The target is an acyl-CoA thioesterase from Gammaproteobacteria. Its binding site combines hydrophobic side chains on strands with loops carrying nonpolar, polar and charged groups.

Target sequence: MAKSKSLLTSHTIEVEVPFFDTDPMGITWHGNYVKYFELVRCALLEKIGYGYRDMANSGFSWPIVDMRVKYVKSSTFFQKINVQATIVEYENRLKIEYRITDKETAVTITKGFTIQVAVDIESGEMCFCSPSILIEKLQP

The starting design is a helical minibinder of 68 residues: GSLELIRFQYEIFQDLQRRYPGELSEEDARAVNELVVELSGTSDPREFREEARRAARELIEERLRARR

Modelled complex:
Amino acid sequence: MAKSKSLLTSHTIEVEVPFFDTDPMGITWHGNYVKYFELVRCALLEKIGYGYRDMANSGFSWPIVDMRVKYVKSSTFFQKINVQATIVEYENRLKIEYRITDKETAVTITKGFTIQVAVDIESGEMCFCSPSILIEKLQP
Amino acid sequence: GSLELIRFQYEIFQDLQRRYPGELSEEDARAVNELVVELSGTSDPREFREEARRAARELIEERLRARR
């Protein structure tokens, strides 16, 4: 088994859809799923010890360079949903896959991914290899 | 360094990695990134993306050929 190639790390948070996140029909506005992705991504990165403050302190910004959201079913205000993020690639880019499910039924509501790359803050250059500080957090 | 340029550089290098799996180095990535920056400052904006893609592929093909 190649321990250094793909270590899956995941985290799940529960969100109760606030009324403010819904449109006049009571349906969660599609853009708020990206907000839920961000919430669980922040929690996952904190869990591994490389949250956004740590990233800035290490001298790298981590812009999102690609994203996909697939809307499978609607959610409504006050619905409890589980929002899961999984790091699936980290050596040359940080790819995180997301799955949002209804807490009670486990039915998939939304899924997608984000891809981030490290950019050296001082030089502005995009890094081909992820910084060693990220690699070290995710190696077995 | 604009975010738009960073995203385009990423797109270009992902395509090159798909074409030449396992053959590209960090030095190749830097060369491509520099070429894209140079073209962004000198190319007609309407032609920039197509020109950059073509030029980056040619640069990588030449560099790979030189290593054989």

Nothing here is measured: all structures and effects on binding are computed. Each variant makes substitutions in the running best binder, initially the starting design.

## Variant 1: N33I

Binder N33, on helix 2, only grazes target M126. Is the N33I variant expected to bind worse?

Result: No, about equally. Isoleucine also just grazes M126, so the added hydrophobicity seems to find little use. N33 stays.

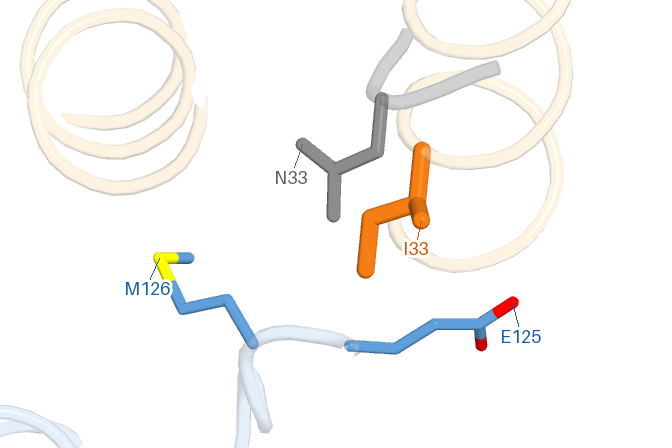
N33I beside target E125 and M126, with the old side chain gray, the new one orange and target residues blue. Each close-up shows one of several predicted models, with close polar atoms joined by dashes; some don't hold up in repeat predictions, and the text doesn't count them.

## Variant 2: Q17R

Binder Q17, on helix 1, brushes target F128. Does Q17R weaken or strengthen the predicted grip?

Result: It strengthens it. Arginine lies against target N92 and F128, hydrogen bonding to N92 and the F128 backbone. Its reach and hydrogen-bond donors probably suit this loop, outweighing a lost bond between binder Q14 and target R93. Q17R is carried forward.

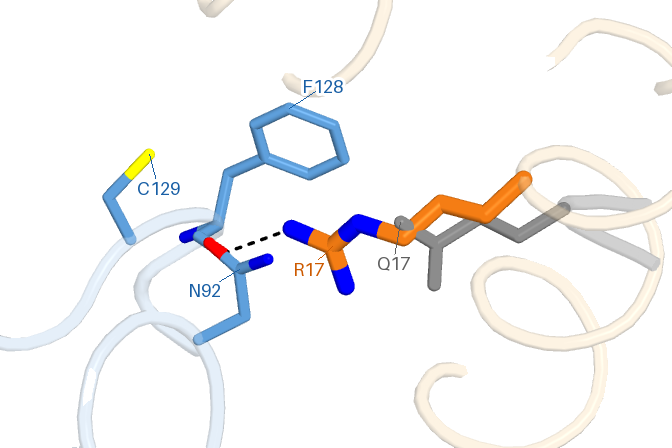
Q17R with target N92, F128 and C129.

## Variant 3: F13T and V37R

Binder F13, on helix 1, rests against target M126 and F128, while V37, on helix 2, has no lasting contact. Are F13T and V37R bad news for modelled binding?

Result: No, good news. Threonine retains the F128 contact, binder Q9 now meets M126, and R37 forms a salt bridge with target E125. The charge pairing may help, but neither substitution is tested alone. Both are kept.

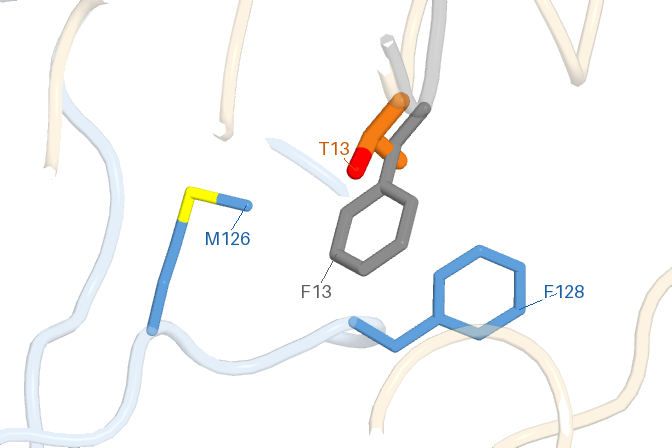
F13T with target M126 and F128.

## Variant 4: L3A

Binder L3, early in helix 1, sits against target P63. Is L3A predicted to gain affinity?

Result: No, predicted affinity is about unchanged. Alanine loses P63, while binder N33 gains a hydrogen bond to the target M126 backbone. The P63 contact appears dispensable, though the running best retains L3.

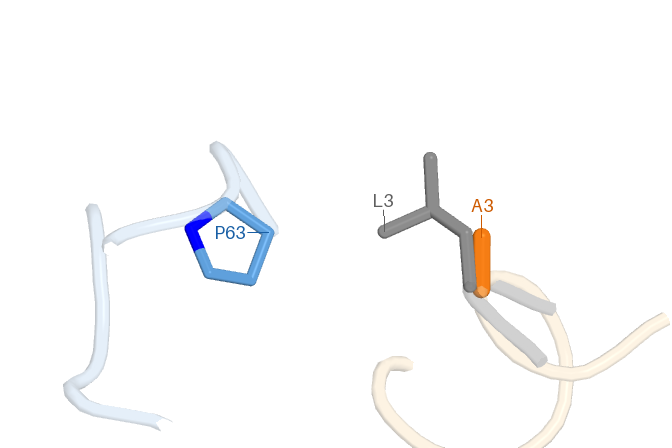
L3A with target P63.

## Variant 5: R7F, R17S, S25N and R37Y

Binder R7, on helix 1, bonds to the target I64 backbone and touches V65. Binder R17 holds target N92 and F128, loop residue S25 skims F128, and R37 pairs with target E125. How would you describe the impact of these substitutions?

Result: Strongly negative, the prediction says. F7 keeps only V65, S17 and N25 scarcely reach F128, and Y37 has no stable partner. Losing the arginines' polar interactions is the likely collective cost. None is kept.

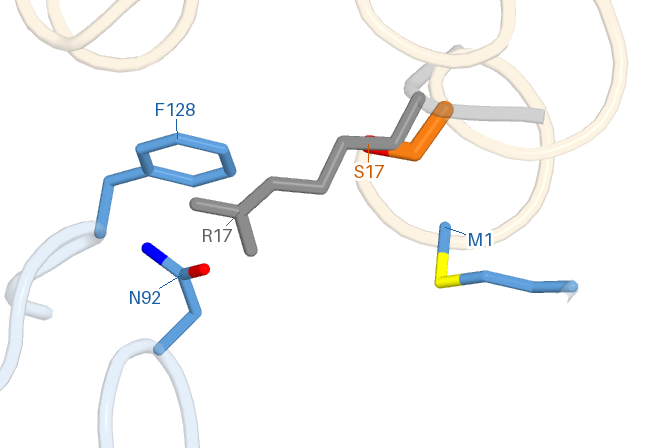
R17S with target M1, N92 and F128.

## Variant 6: E11F, T13A, F48A and E51A

Binder T13 touches target F128, whereas E11 on helix 1 and F48 and E51 on helix 3 lack steady target contacts. Is this variant predicted to be the better binder?

Result: No, it is predicted worse. F11 reaches target D66 and A13 still meets F128, but binder E26 loses F128. Removing bulky F48 might also disturb the binder's fold. The running best stands.

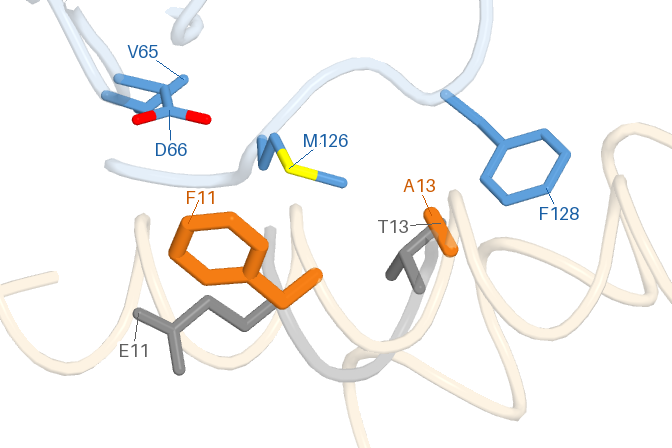
T13A and E11F with target V65, D66, M126 and F128.

## Variant 7: F8L

Binder F8, on helix 1, makes no lasting target contact. Is the F8L variant expected to bind worse?

Result: No, better. Leucine also stays off the target, although binder N33 gains a hydrogen bond to the target M126 backbone. Contacts at position 8 do not explain the gain. F8L is carried forward.

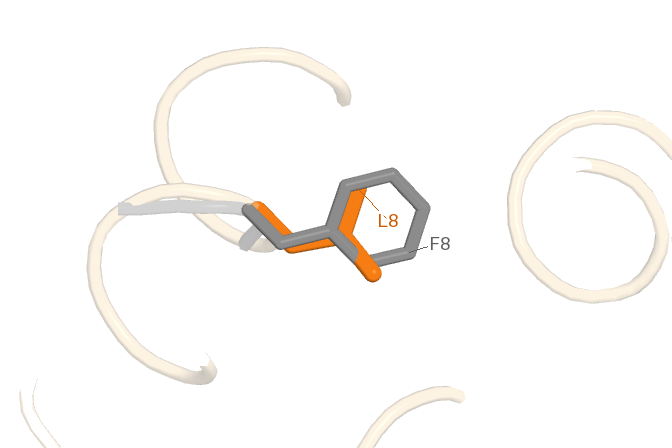
F8L, with no target residue near enough to draw.

## Variant 8: Q14E, S25T, E34R and S40F

Binder Q14, on helix 1, grazes target R93, and S25 skims target F128. On helix 2, binder E34 lies near the like-charged target E125, while loop residue S40 has no steady partner. Do these substitutions weaken or strengthen the computed grip?

Result: They strengthen it. E14 forms a salt bridge with R93, and binder N33 now touches and hydrogen bonds to E125. T25 still skims F128, and R34 and F40 have no stable target contact. Better charge matching is a plausible reason, though no substitution is isolated. All four are kept.

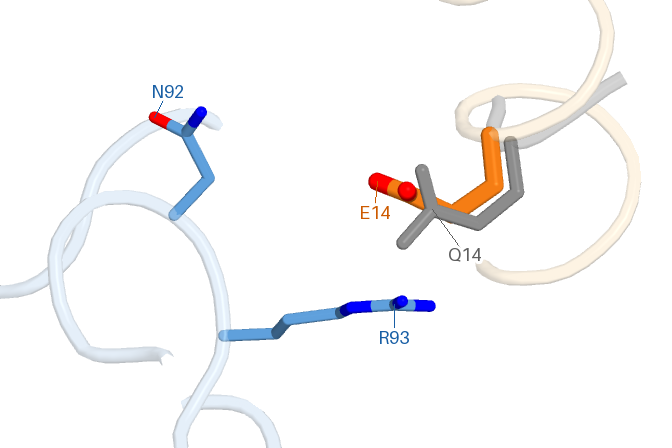
Q14E with target N92 and R93.

## Variant 9: L24V

Binder L24, in a loop, leans on target F128. Is L24V bad news for predicted binding?

Result: Yes, it is. Valine still meets F128, but binder N33 loses its hold on target E125. The shorter side chain may shift how the neighbouring helix sits. L24 stays.

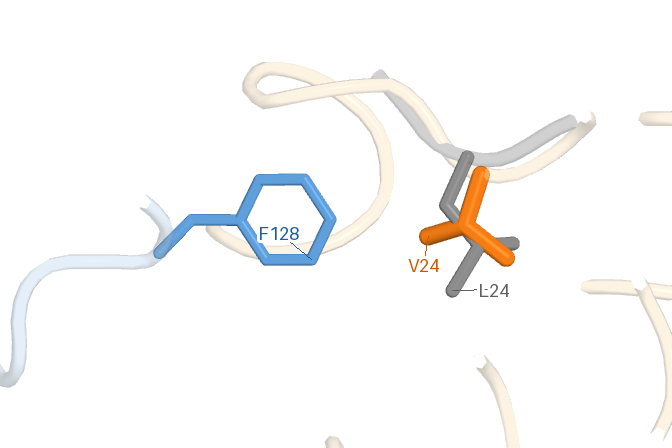
L24V with target F128.

## Variant 10: I6Y

Binder I6, on helix 1, nestles against target V119 and M126. Is I6Y a gain-of-affinity substitution?

Result: No, it reduces predicted affinity. Tyrosine keeps V119 but cedes M126 to binder Y10, and binder L3 loses target P63. The ring is probably too bulky for this spot. I6 stays.

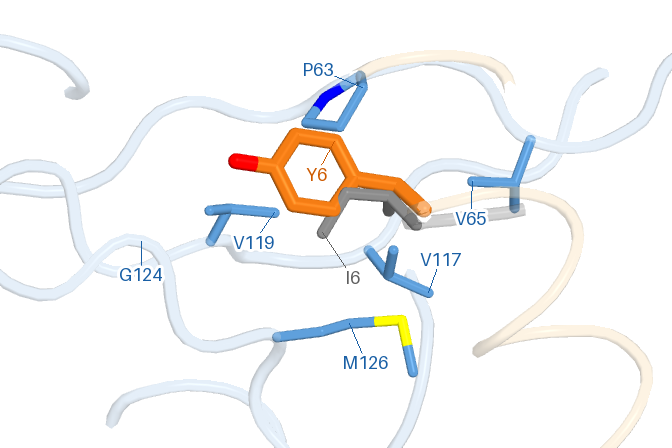
I6Y with target P63, V119, M126 and their neighbours.

## Variant 11: Q9Y and E26D

Binder Q9, on helix 1, contacts target M126, and E26, on helix 2, contacts target F128. What impact would you expect from Q9Y with E26D?

Result: A large negative one, as modelled. Y9 retains M126, but the shorter D26 only brushes target F128 and C129, and binder N33 loses its bond to the M126 backbone. Despite contacts gained elsewhere, crowding at position 9 or lost reach at 26 may be costly. Neither is kept.

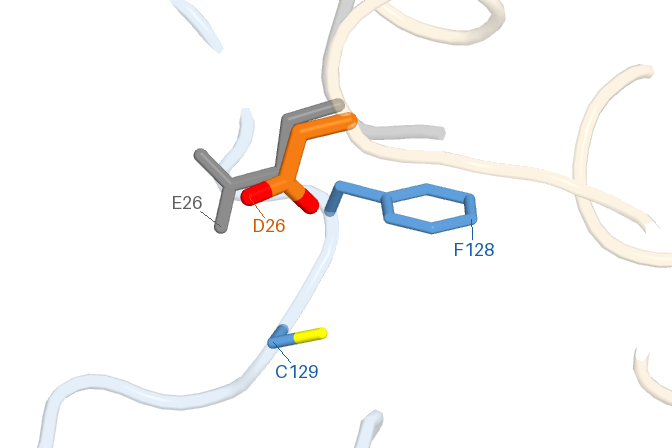
E26D with target F128 and C129.

## Variant 12: L24E and E26V

Binder L24 and E26 both lie against target F128. Is the variant with L24E and E26V predicted to be the better binder?

Result: No, it is predicted far worse. It cannot be placed reliably on the target, so its contacts are unknown. A charge replacing leucine beside the aromatic ring may contribute. The running best stands.

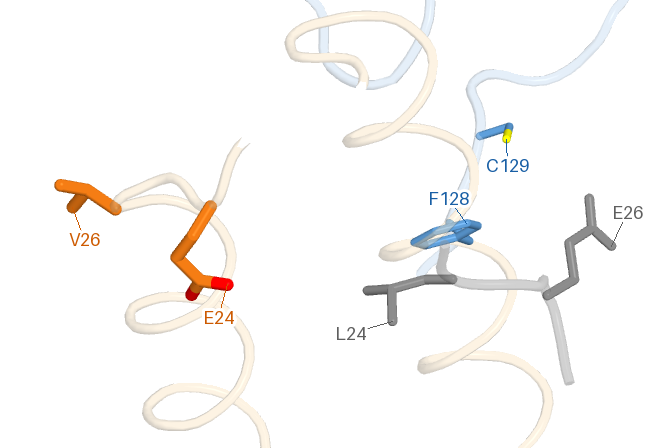
E26V and L24E laid onto the earlier design's pose, with target F128 and C129.

## Variant 13: R37L

In the running best, binder R37 only grazes target G124 and no longer shows its salt bridge. Is the R37L variant expected to bind worse?

Result: Yes, far worse. Leucine finds no steady partner, and binder N33 loses target E125. Arginine's slight contact hardly explains this, but positive charge near E125 may matter, consistent with the variant containing R37Y. R37 stays.

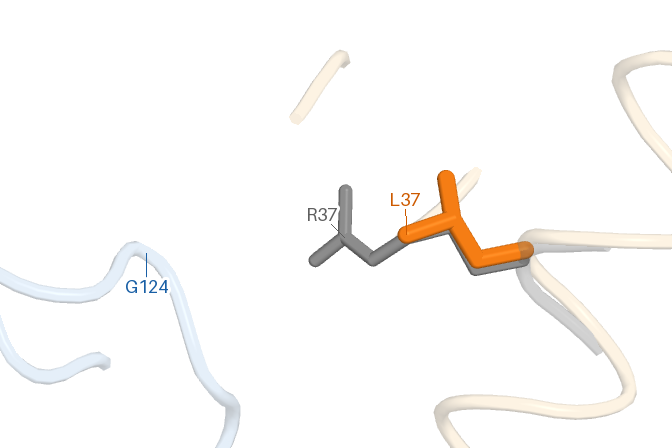
R37L with target G124.

## Variant 14: Y10R

Binder Y10, on helix 1, covers target V65, R93, I115 and V117 and hydrogen bonds to R93. Does Y10R weaken or strengthen the predicted grip?

Result: It weakens it greatly, leaving no trustworthy bound arrangement. Arginine would put positive charge on a hydrophobic patch beside R93, probably a double mismatch. Y10 stays.

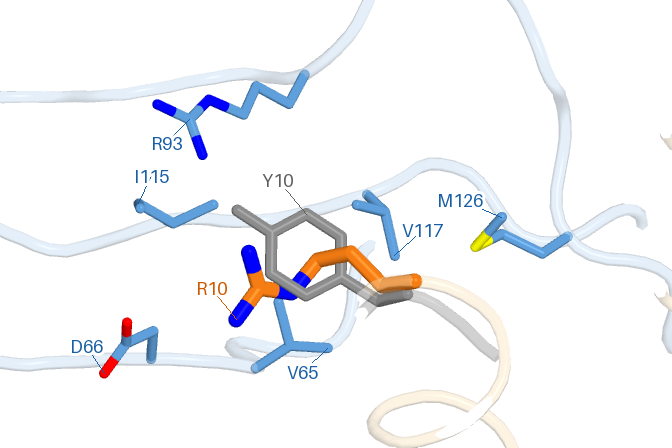
Y10R with target V65, D66, R93, I115, V117 and M126.

## Variant 15: L3R, Q9M, T13F and R17Q

Binder L3, Q9 and T13 touch target P63, M126 and F128 respectively. Binder R17 touches target N92 and F128 and bonds to the latter's backbone. Are these substitutions bad news for modelled binding?

Result: Yes, very bad news. R3 loses P63, M9 retains M126, and F13 meets M126 and F128. Q17 touches only F128, without the bond, and binder R7 and N33 lose hydrogen bonds to target I64 and E125. Undoing the helpful Q17R probably contributes. None is kept.

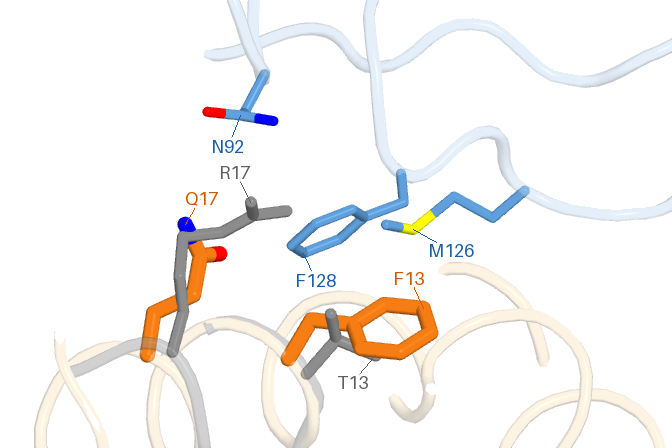
R17Q and T13F with target N92, M126 and F128.

## Variant 16: G1A, Q9R, R17M and E26K

The binder's terminal G1 has no steady partner. Its Q9 meets target M126, R17 holds target N92 and F128, and E26 also meets F128. Does this combination gain affinity?

Result: No, predicted affinity falls sharply, and no reliable placement emerges. Methionine cannot supply arginine's side-chain hydrogen bond, but the charge changes at 9 and 26 could also be responsible. The running best stands.

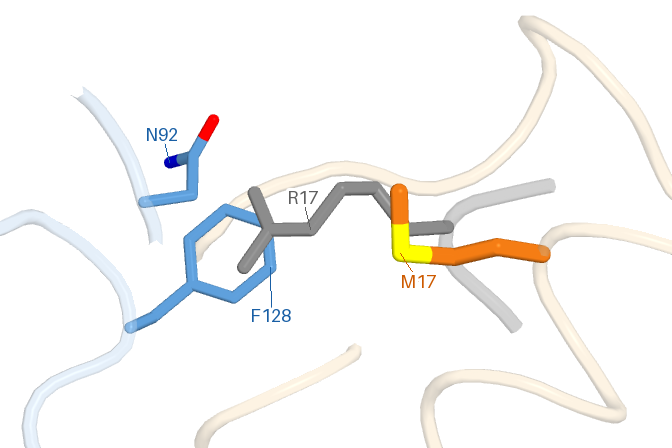
R17M with target N92 and F128.

## What the target wants

The overall best is variant 8, predicted to bind far better than the start, with a confidently modelled interface. It carries F8L, F13T, Q14E, Q17R, S25T, E34R, V37R and S40F.

Final sequence: GSLELIRLQYEITEDLRRRYPGELTEEDARAVNRLVRELFGTSDPREFREEARRAARELIEERLRARR

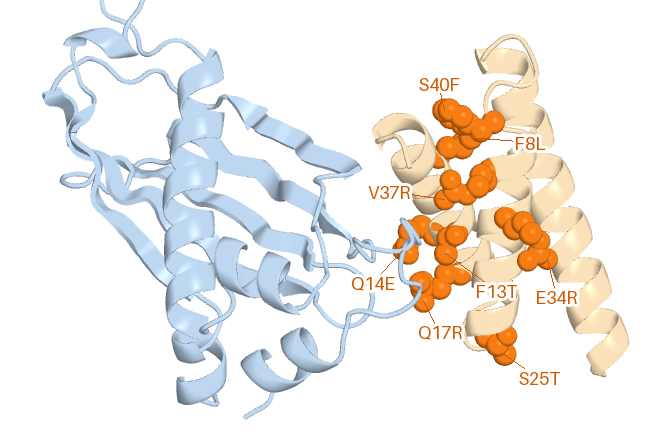
The final complex, with the target pale blue, the binder pale orange and side chains that differ from the start as orange spheres.

On helix 1, the predictions favor tyrosine at 10 over target V65, I115 and V117, and a compact hydrophobic residue at 6 against target V119 and M126. They favor arginine at 17 bonding to the target F128 backbone. Binder R7, bonding to the target I64 backbone, and E14, pairing with target R93, also look useful, though both are tested only in combinations.

Around target F128, the favored design places binder T13, L24, E26 and A29, while Q9 meets target M126. Near target E125, it offers a hydrogen bond from binder N33, arginine at 37 and no acid at 34. Binder L3 seems to matter less.

The predictions argue against positive charge at binder position 10, a bulky ring at 6, a shorter side chain at 24, and giving up arginine at 17 or 37.